Substitutions in an antibody Fv designed against a flavin reductase

The starting design is an antibody Fv that sits against a mostly helical surface of a flavin reductase from Micromonosporaceae, engaging it with both chains. All structures and effects described here are computed predictions, plausible but not verified by measurement.

Target, possibly a single domain of the protein: MRREVPAMTGIADRVEHGPARPSWDCSSCGRAWPCDPAREQLAREHGRVDLAIVMWDHLEEAARDMPQAPASELFDRFLRWTD

Starting design: VH: QVQLQQSDAELVKPGASVKISCKASGYTFTDYFMHWAKQKPEQGLEWIGYIDPDDGDTKYNEKFKGKATLTADKSSSTAYMQLNSLTSEDSAVYFCKRGSLIHWGQGTTLTVSS VL: DIQMTQSPASLSVSVGETVTITCRASENIVNMLAWYQQKQGKSPQLLVYAASKLMDGVPSRFSGSGSGTQYSLKINSLQSEDFGSYYCQHGSGPVKTFGGGTRLEIK

In silico complex, binder last:
């Protein structure tokens, strides 16, 4: 006999693709943050200019945490995709 | 609505210390660095330094090492800057700002006068 | 620390003129450059980020350009509301130095 669970109405749990610090790996998928799902979520949550501002602030934090990372690599990783 | 509310203007004597506050609201305080800048009247902006409110780590402009001390209180979402051994050269407007770009406090005017 | 050299320190110009303000960094800052406008008695307002990208609401007569160590802010057909002070700031590395500023005054 199969038990039917009622469909949940309202909010479904979303997997949050946020950065783990100080590594800046995604806490959910383990890839370099912002991973592709994180980029999609951030782009939905922010207008284009606001997104760039948020990512600039995170680039600053990442540069502190990853001092060996080249500045051009951090720019590409955090900012270039926000265009 | 990110808001940074700074403490009121200060009038102090040379040699004293002052502590300027910056209360943050509208975001998670520990997620972003808090920066501080100095602006003397009719003059340019100088970057003082930042604090990471999450762990208290700081970075200073070399010019302000020994002059400024940055702290943060997570429980009150408030960043502080203490300025020591004040002289007339410290008379300025001081700003806090979230991150390096757009969210500035309203400024705190410090006047050091005999 | 990266030094920012901003020029000119001041300009006296008429409405309708074209103005160029420059910032030179002592080393490559990888387009991590912001331009601010400040009106007297107010906090600075961001105009341009990432060397060339305009904030929402900034008139198209403003443009930022440059790369590497050399950056410029250009104002075409200056309007009366454009007078005030302008600052560049780099965002490359842990120390975030401002340029010395440019005061833009009505001739």
């Amino acid at each position: 006999m199969r038990r039917e669970v009622p469909a949940m109405t309202g909010i479904a749990d979303r997997v949050e693709h946020g950065p783990a610090r100080p590594s800046w790996d995604c806490s959910s998928c383990g890839r370099a943050w912002p991973c592709d799902p994180a980029r999609e979520q951030l782009a939905r949550e922010h207008g284009r200019v606001d997104l760039a501002i948020v990512m600039w602030d995170h680039l600053e934090e990442a540069a502190r945490d990853m001092p060996q990372a080249p500045a051009s690599e951090l720019f590409d990783r955090f900012l270039r995709w926000t265009d | 609505q990110v808001q940074l509310q700074q403490s009121d203007a200060e009038l102090v004597k040379p040699g004293a210390s002052v502590k300027i506050s910056c209360k943050a609201s509208g975001y998670t305080f520990t997620d972003y660095f808090m920066h501080w800048a100095k602006q003397k009247p009719e003059q340019g902006l100088e970057w003082i330094g930042y604090i990471d409110p999450d762990d208290g780590d700081t970075k200073y402009n070399e010019k302000f090492k020994g002059k400024a001390t940055l702290t943060a209180d997570k429980s009150s979402s408030t960043a502080y800057m203490q300025l020591n051994s004040l002289t007339s050269e410290d008379s300025a407007v001081y700003f806090c700002k979230r991150g390096s770009l757009i969210h500035w406090g309203q400024g705190t005017t410090l006047t050091v006068s005999s | 620390d990266i030094q920012m050299t901003q020029s000119p320190a001041s300009l006296s110009v008429s409405v309708g003129e074209t103005v160029t303000i420059t910032c030179r960094a002592s080393e490559n800052i990888v387009n991590m450059l912001a331009w601010y406008q400040q009106k007297q008695g107010k906090s600075p307002q961001l105009l341009v980020y990432a060397a060339s990208k305009l904030m929402d609401g900034v008139p198209s007569r403003f443009s930022g350009s440059g790369s590497g160590t050399q950056y410029s802010l250009k104002i075409n057909s200056l309007q009366s509301e454009d007078f005030g002070s302008y600052y560049c700031q780099h965002g490359s590395g842990p120390v975030k130095t401002f340029g010395g500023g440019t005061r833009l005054e009505i001739k």

Binder residues carry the prefix H: (heavy) or L: (light), and unprefixed residues belong to the target. Numbering is sequential along each chain.

In CDR-H2, H:Asp52, H:Asp55 and H:Asp57 form salt bridges with Arg64, while H:Phe33 of CDR-H1 lies across Glu60, Glu61 and Arg64. CDR-H3 meets Ile53, Trp56 and Asp57. From CDR-L1, L:Met32 covers the hydrophobic Trp56, Leu59, Phe75 and Leu79, and framework residue L:Tyr49 rests on Val49, Ala52 and Ile53.

1. With L:p.Ser52Asp, computed binding goes up. This CDR-L2 position has no persistent target contact before or after, and elsewhere H:His35 stops packing against Glu60. The contacts do not explain the gain. This candidate becomes the running best.

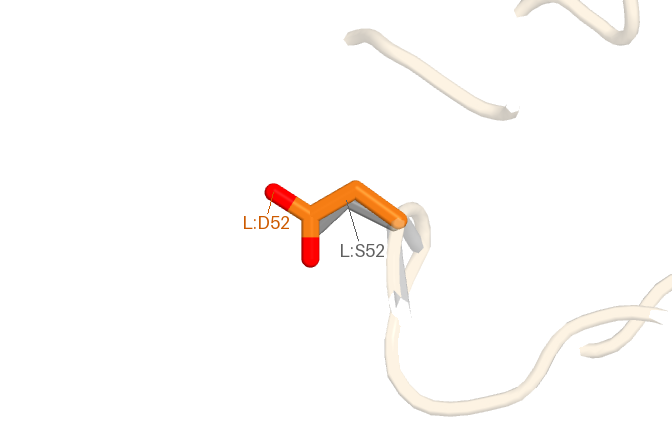
L:p.Ser52Asp, with the old side chain gray and the new one orange; target residues, blue in close-ups, are too distant to appear. Only one of the repeated predictions is pictured each time, with dashes for its possible hydrogen bonds; the text counts only contacts that most of the models share.

2. H:p.Phe33Leu with H:p.Leu101Tyr gives a much lower predicted affinity. The pair removes the ring over Glu60, Glu61 and Arg64 and enlarges the CDR-H3 side chain against Ile53 and Trp56. Either could spoil the fit, but the candidate cannot be placed reliably, so its contacts are unknown.

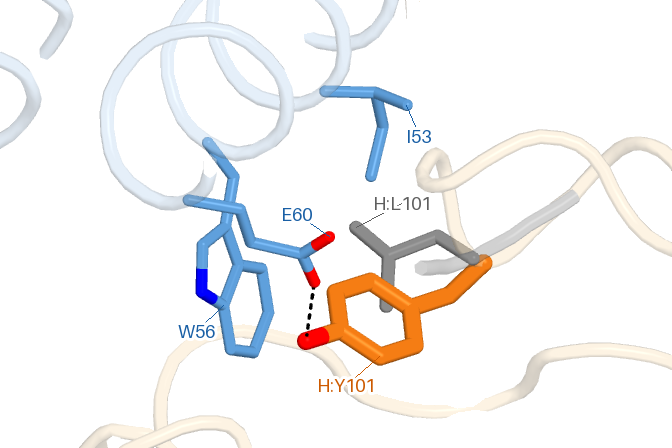
H:p.Leu101Tyr with Ile53, Trp56 and Glu60.

3. H:p.Phe33Met and H:p.Ile102Leu together send computed binding sharply down. H:Met33 keeps Arg64 but loses Glu60 and Glu61, whereas H:Leu102 still meets Ile53. A flexible methionine probably covers the helix less well than a flat ring, although neither substitution is isolated.

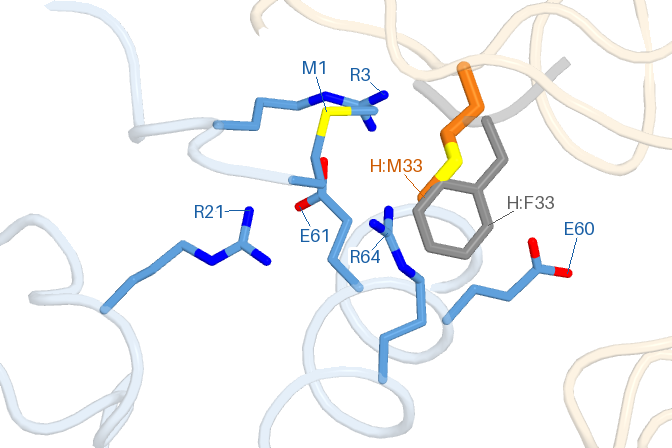
H:p.Phe33Met with nearby residues including Arg21, Glu60, Glu61 and Arg64.

4. For H:p.Ile102Ser with L:p.Ser92Ala, predicted affinity is much lower. H:Ser102 hardly reaches Ile53, which the isoleucine packed against, and L:Met32 loses Leu79. Position L:92 only grazes Ala71 in either form. Lost hydrophobic packing is the likeliest cause.

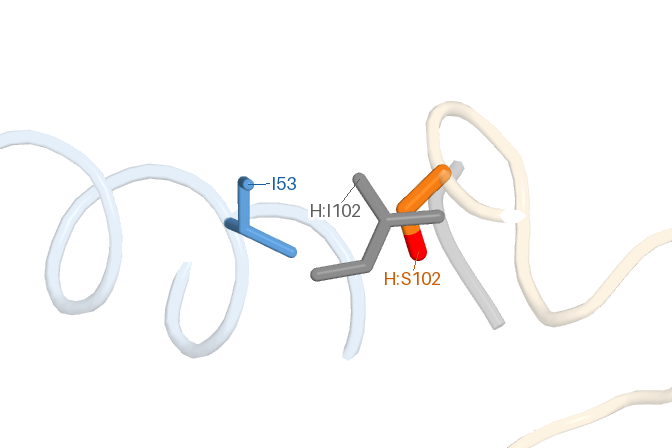
H:p.Ile102Ser beside Ile53.

5. When H:p.Phe33Thr, H:p.Asp52Glu and L:p.Tyr49Lys are combined, computed binding goes down steeply. The candidate removes the ring over Glu60, lengthens the acid paired with Arg21 and Arg64, and puts a charge where tyrosine met Val49, Ala52, Ile53 and Trp56. No dependable arrangement of the complex emerges, so blame cannot be apportioned.

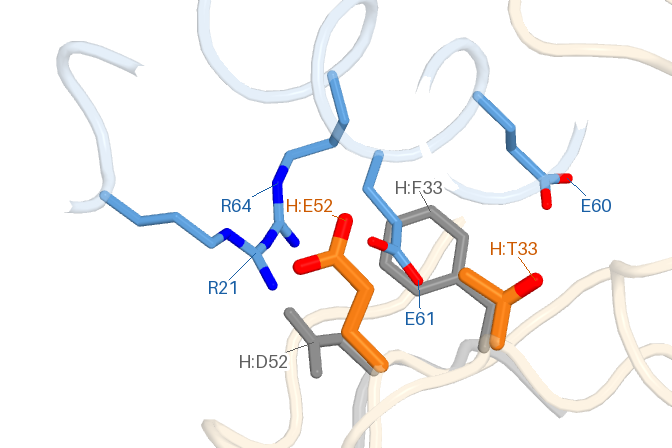
H:p.Phe33Thr and H:p.Asp52Glu laid onto the earlier design's pose, with Arg21, Glu60, Glu61 and Arg64.

6. L:p.Lys96Arg alone makes predicted affinity much lower. The CDR-L3 lysine lies against Glu60, and arginine keeps that contact while adding a salt bridge. The contacts do not account for the loss; the bulkier guanidinium group may be costly to accommodate or to strip of water.

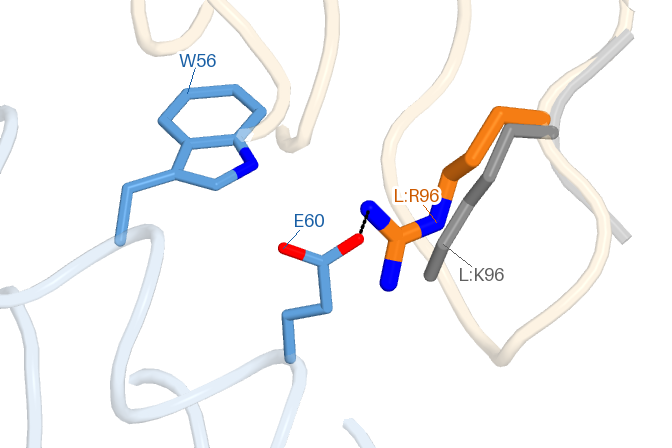
L:p.Lys96Arg with Trp56 and Glu60.

7. With H:p.Gly56Asp, H:p.Ser100Ala and L:p.Gly91Leu, computed binding goes far down. H:Ala100 gives up the serine's hydrogen bond to Glu60, and both it and L:Leu91 pack against Trp56. Position H:56 stays out of contact. The light chain gains packing at Phe75 and Asp83 but loses it at Leu79 and Glu60. Replacing either glycine might strain or crowd its loop.

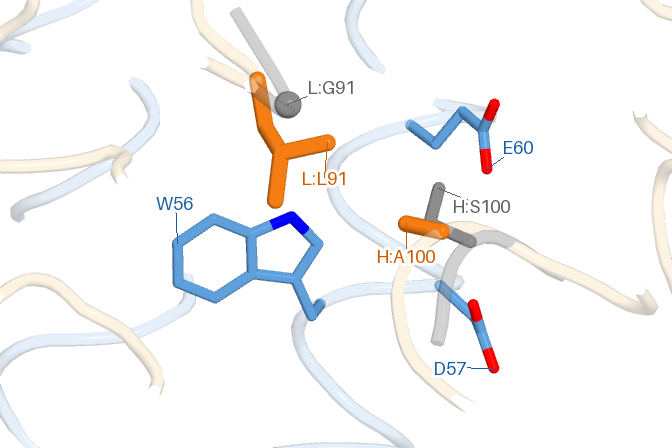
H:p.Ser100Ala and L:p.Gly91Leu with Trp56, Asp57 and Glu60.

8. H:p.Asp57Trp with H:p.Ser100Ala gives a higher predicted affinity. H:Trp57 trades a salt bridge with Arg64 for packing, a plausible exchange because aromatic rings suit arginine and other acids remain nearby. H:Ala100 keeps the backbone hydrogen bond to Asp57 and replaces the bond to Glu60 with packing against Trp56 and Glu60. Some light-chain contacts with Phe75, Leu79 and Glu60 lapse. Neither substitution can be credited alone, and both enter the running best.

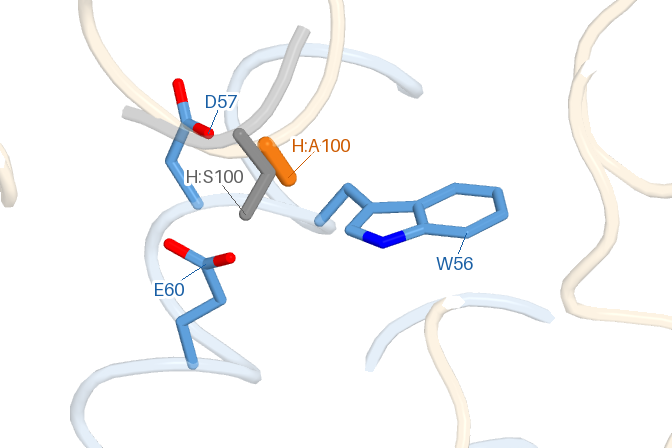
H:p.Ser100Ala with Trp56, Asp57 and Glu60.

9. H:p.Ala100Ile, L:p.Val30Leu and L:p.Tyr49Glu bring computed binding down sharply. The placement is too uncertain for new contacts to be read. Isoleucine may crowd Trp56 and Glu60, leucine adds bulk by Ala71 and Ser72, and glutamate seems ill matched to the nonpolar Val49 and Ala52.

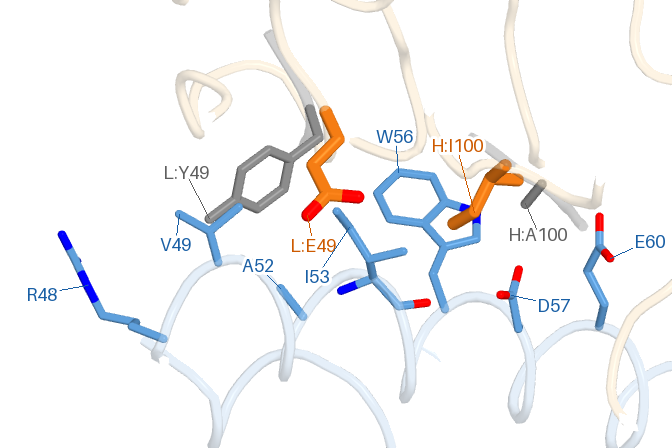
H:p.Ala100Ile and L:p.Tyr49Glu laid onto the earlier design's pose, with residues including Val49, Ala52, Trp56 and Glu60.

10. For H:p.Trp57Tyr, H:p.Arg98Tyr and L:p.Ser92Phe, predicted affinity is far lower. In the running best, H:Trp57 rests on Arg64, while H:Arg98 and L:Ser92 only brush Asp57 and Ala71, respectively. Rings at the latter two sites may disturb the loops, but without a reliable complex this remains conjecture.

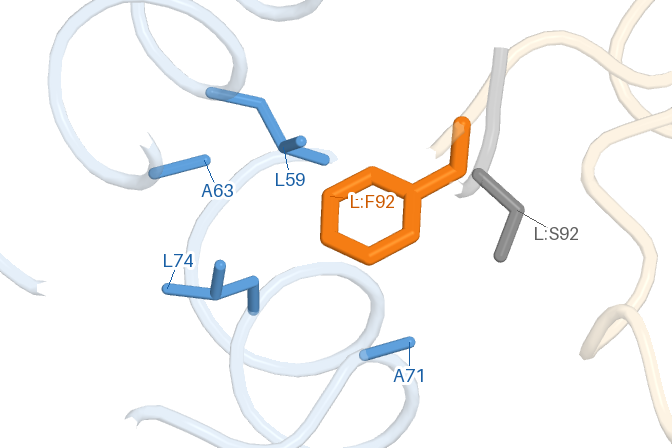
L:p.Ser92Phe with Leu59, Ala63, Ala71 and Leu74.

11. L:p.Lys96Arg is repeated on the present running best, and computed binding goes down. Marginal contact with Glu60 becomes a salt bridge, which again appears not to repay the cost of an arginine here.

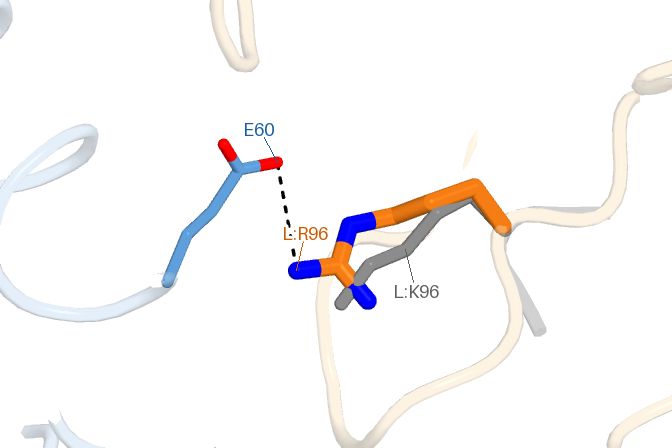
L:p.Lys96Arg beside Glu60.

12. When H:p.Tyr32Ser, H:p.Asp54Lys and L:p.Val95Thr are combined, computed binding goes up. H:Ser32 hydrogen-bonds to Asp57, where tyrosine only packed. Position H:54, previously unengaged, now forms a salt bridge with Glu61 despite the like charge of nearby Arg21. Position L:95 remains out of contact.

Elsewhere, the H:Ala100 backbone bond moves from Asp57 to Glu60, L:Tyr49 hydrogen-bonds to Arg48, and L:Ala50 meets Trp56. H:Asp52 loses Arg21, and H:Leu101 loses Ile53. Better polar pairing with the target's acids may explain the gain, though no substitution is isolated. All three are carried forward.

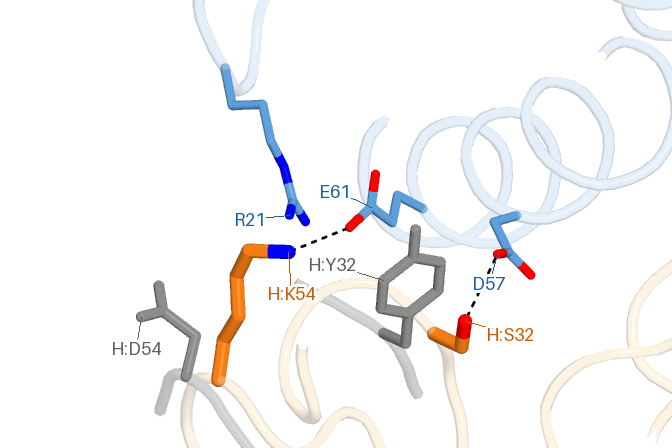
H:p.Tyr32Ser and H:p.Asp54Lys with Arg21, Asp57 and Glu61.

13. L:p.Gly93Ser with L:p.Lys96Arg yields a lower predicted affinity. L:Ser93 loses the glycine's faint contact with Ala71. L:Arg96 packs against Glu60 and pairs with its charge, and H:Leu101 regains Ile53. The earlier results cast suspicion on the arginine.

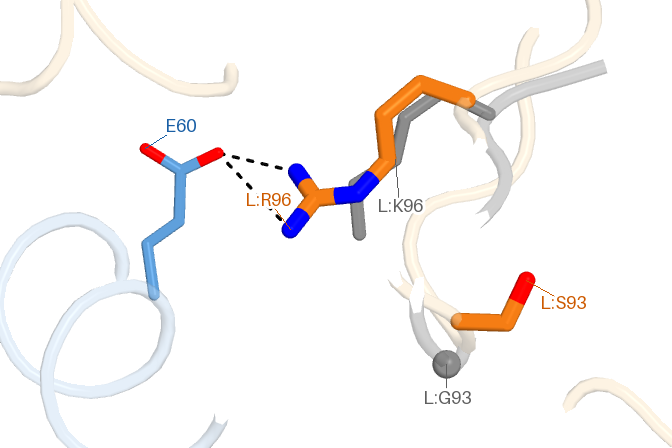
L:p.Lys96Arg and L:p.Gly93Ser with Glu60.

14. L:p.Gly93Ser alone leaves computed binding essentially unchanged. The faint Ala71 contact again disappears and seems dispensable, which points to L:Arg96 as the liability in candidate 13. The running best keeps its glycine.

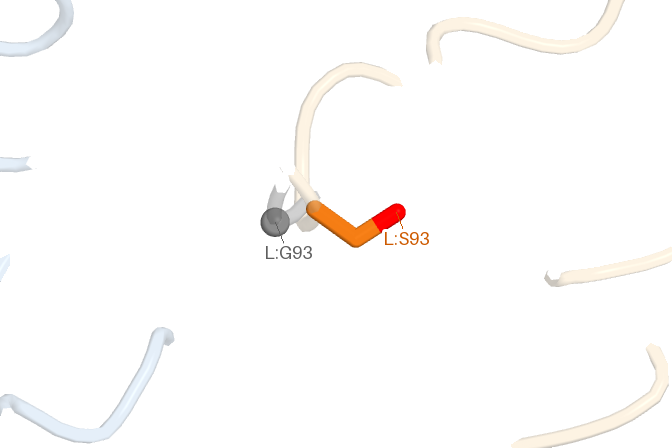
L:p.Gly93Ser, with no target residue near enough to draw.

15. With H:p.Gly99Val, predicted affinity is much lower. The CDR-H3 glycine lightly touches Asp57 and Glu60, whereas valine leans on Trp56, and L:Ala50 loses its contact with that ring. The loop may lack room for a branched side chain or need a backbone shape that favors glycine.

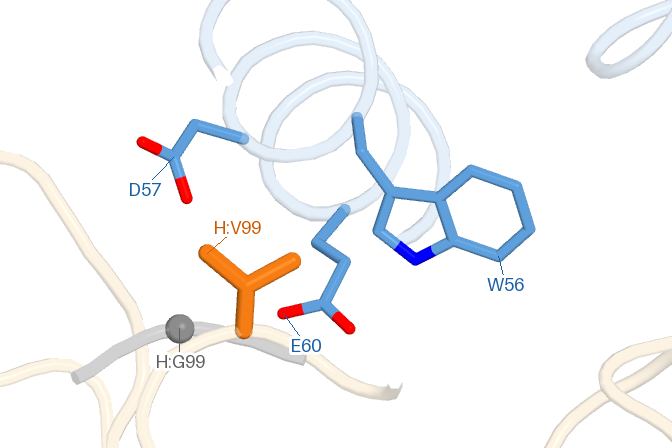
H:p.Gly99Val with Trp56, Asp57 and Glu60.

16. H:p.Asp55Glu and H:p.Leu101Met send computed binding far down. H:Glu55 preserves the salt bridge to Arg64, but H:Met101 leaves Trp56 for Ile53 and Asp57. L:Tyr49 takes over from L:Ala50 at Trp56, H:Lys54 loses Glu61, and H:Ile102 loses Ile53. These conservative substitutions appear to rearrange the interface, though their shares are unresolved.

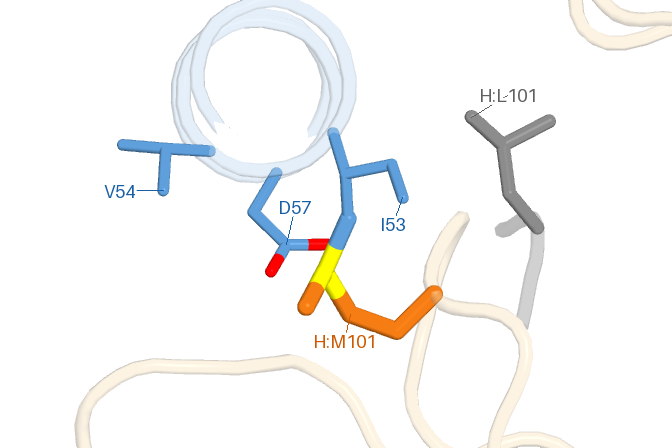
H:p.Leu101Met with Ile53, Val54 and Asp57, the old binder laid onto the new pose.

17. After L:p.Leu54Ile, predicted affinity is about the same. The CDR-L2 leucine skims Arg48 and Val49, and isoleucine only Arg48, consistent with a peripheral position. The substitution is not retained.

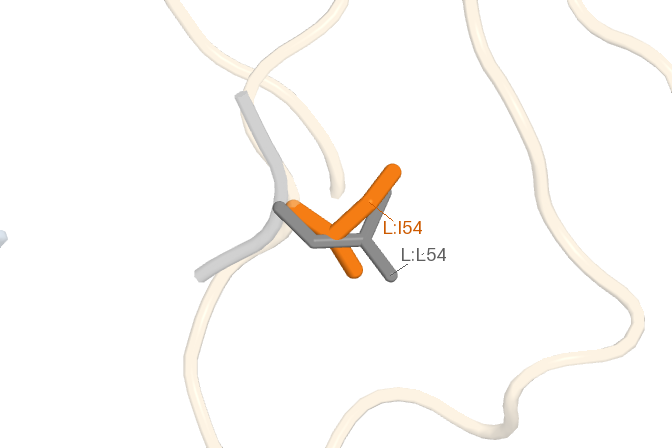
L:p.Leu54Ile, with no target residue within drawing distance.

The best design overall is candidate 12, which has a confidently modelled interface and a much higher predicted affinity than the start. It carries H:p.Tyr32Ser, H:p.Asp54Lys, H:p.Asp57Trp, H:p.Ser100Ala, L:p.Ser52Asp and L:p.Val95Thr.

Final design: VH: QVQLQQSDAELVKPGASVKISCKASGYTFTDSFMHWAKQKPEQGLEWIGYIDPKDGWTKYNEKFKGKATLTADKSSSTAYMQLNSLTSEDSAVYFCKRGALIHWGQGTTLTVSS VL: DIQMTQSPASLSVSVGETVTITCRASENIVNMLAWYQQKQGKSPQLLVYAADKLMDGVPSRFSGSGSGTQYSLKINSLQSEDFGSYYCQHGSGPTKTFGGGTRLEIK

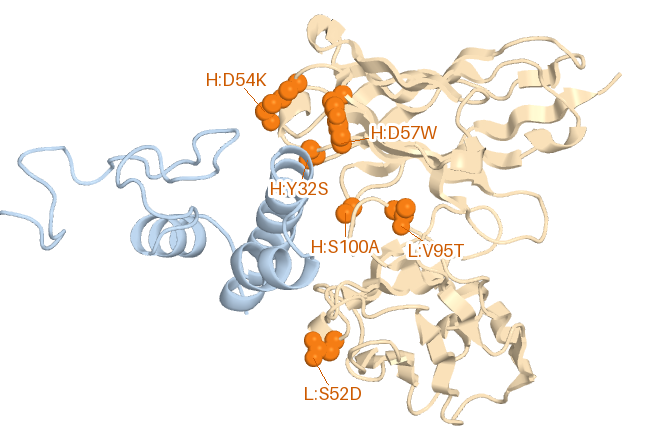
The final complex, with the target pale blue, the binder pale orange and side chains that differ from the start as orange spheres.

On the charged part of this target, the predictions favor a mixture of rings and complementary polar groups. Arg64 is met by acids at H:52 and H:55 and aromatics at H:33 and H:57. Asp57 and Glu60 take hydrogen bonds from H:Ser32 and H:His35, respectively, and Glu61 pairs with H:Lys54. On the hydrophobic part, they favor H:Ala100, H:Leu101 and L:Met32 around Trp56, H:Ile102 on Ile53, and L:Tyr49 over Val49 and Ala52. Most of these preferences rest on combined substitutions or on contacts alone.

The predictions most directly disfavor arginine at L:96 and valine in place of H:Gly99, even though each makes a new contact. Every candidate that replaces H:Phe33, H:Leu101, H:Ile102 or L:Tyr49 also has a much lower predicted affinity, always alongside other substitutions, so these packing residues are best left in place.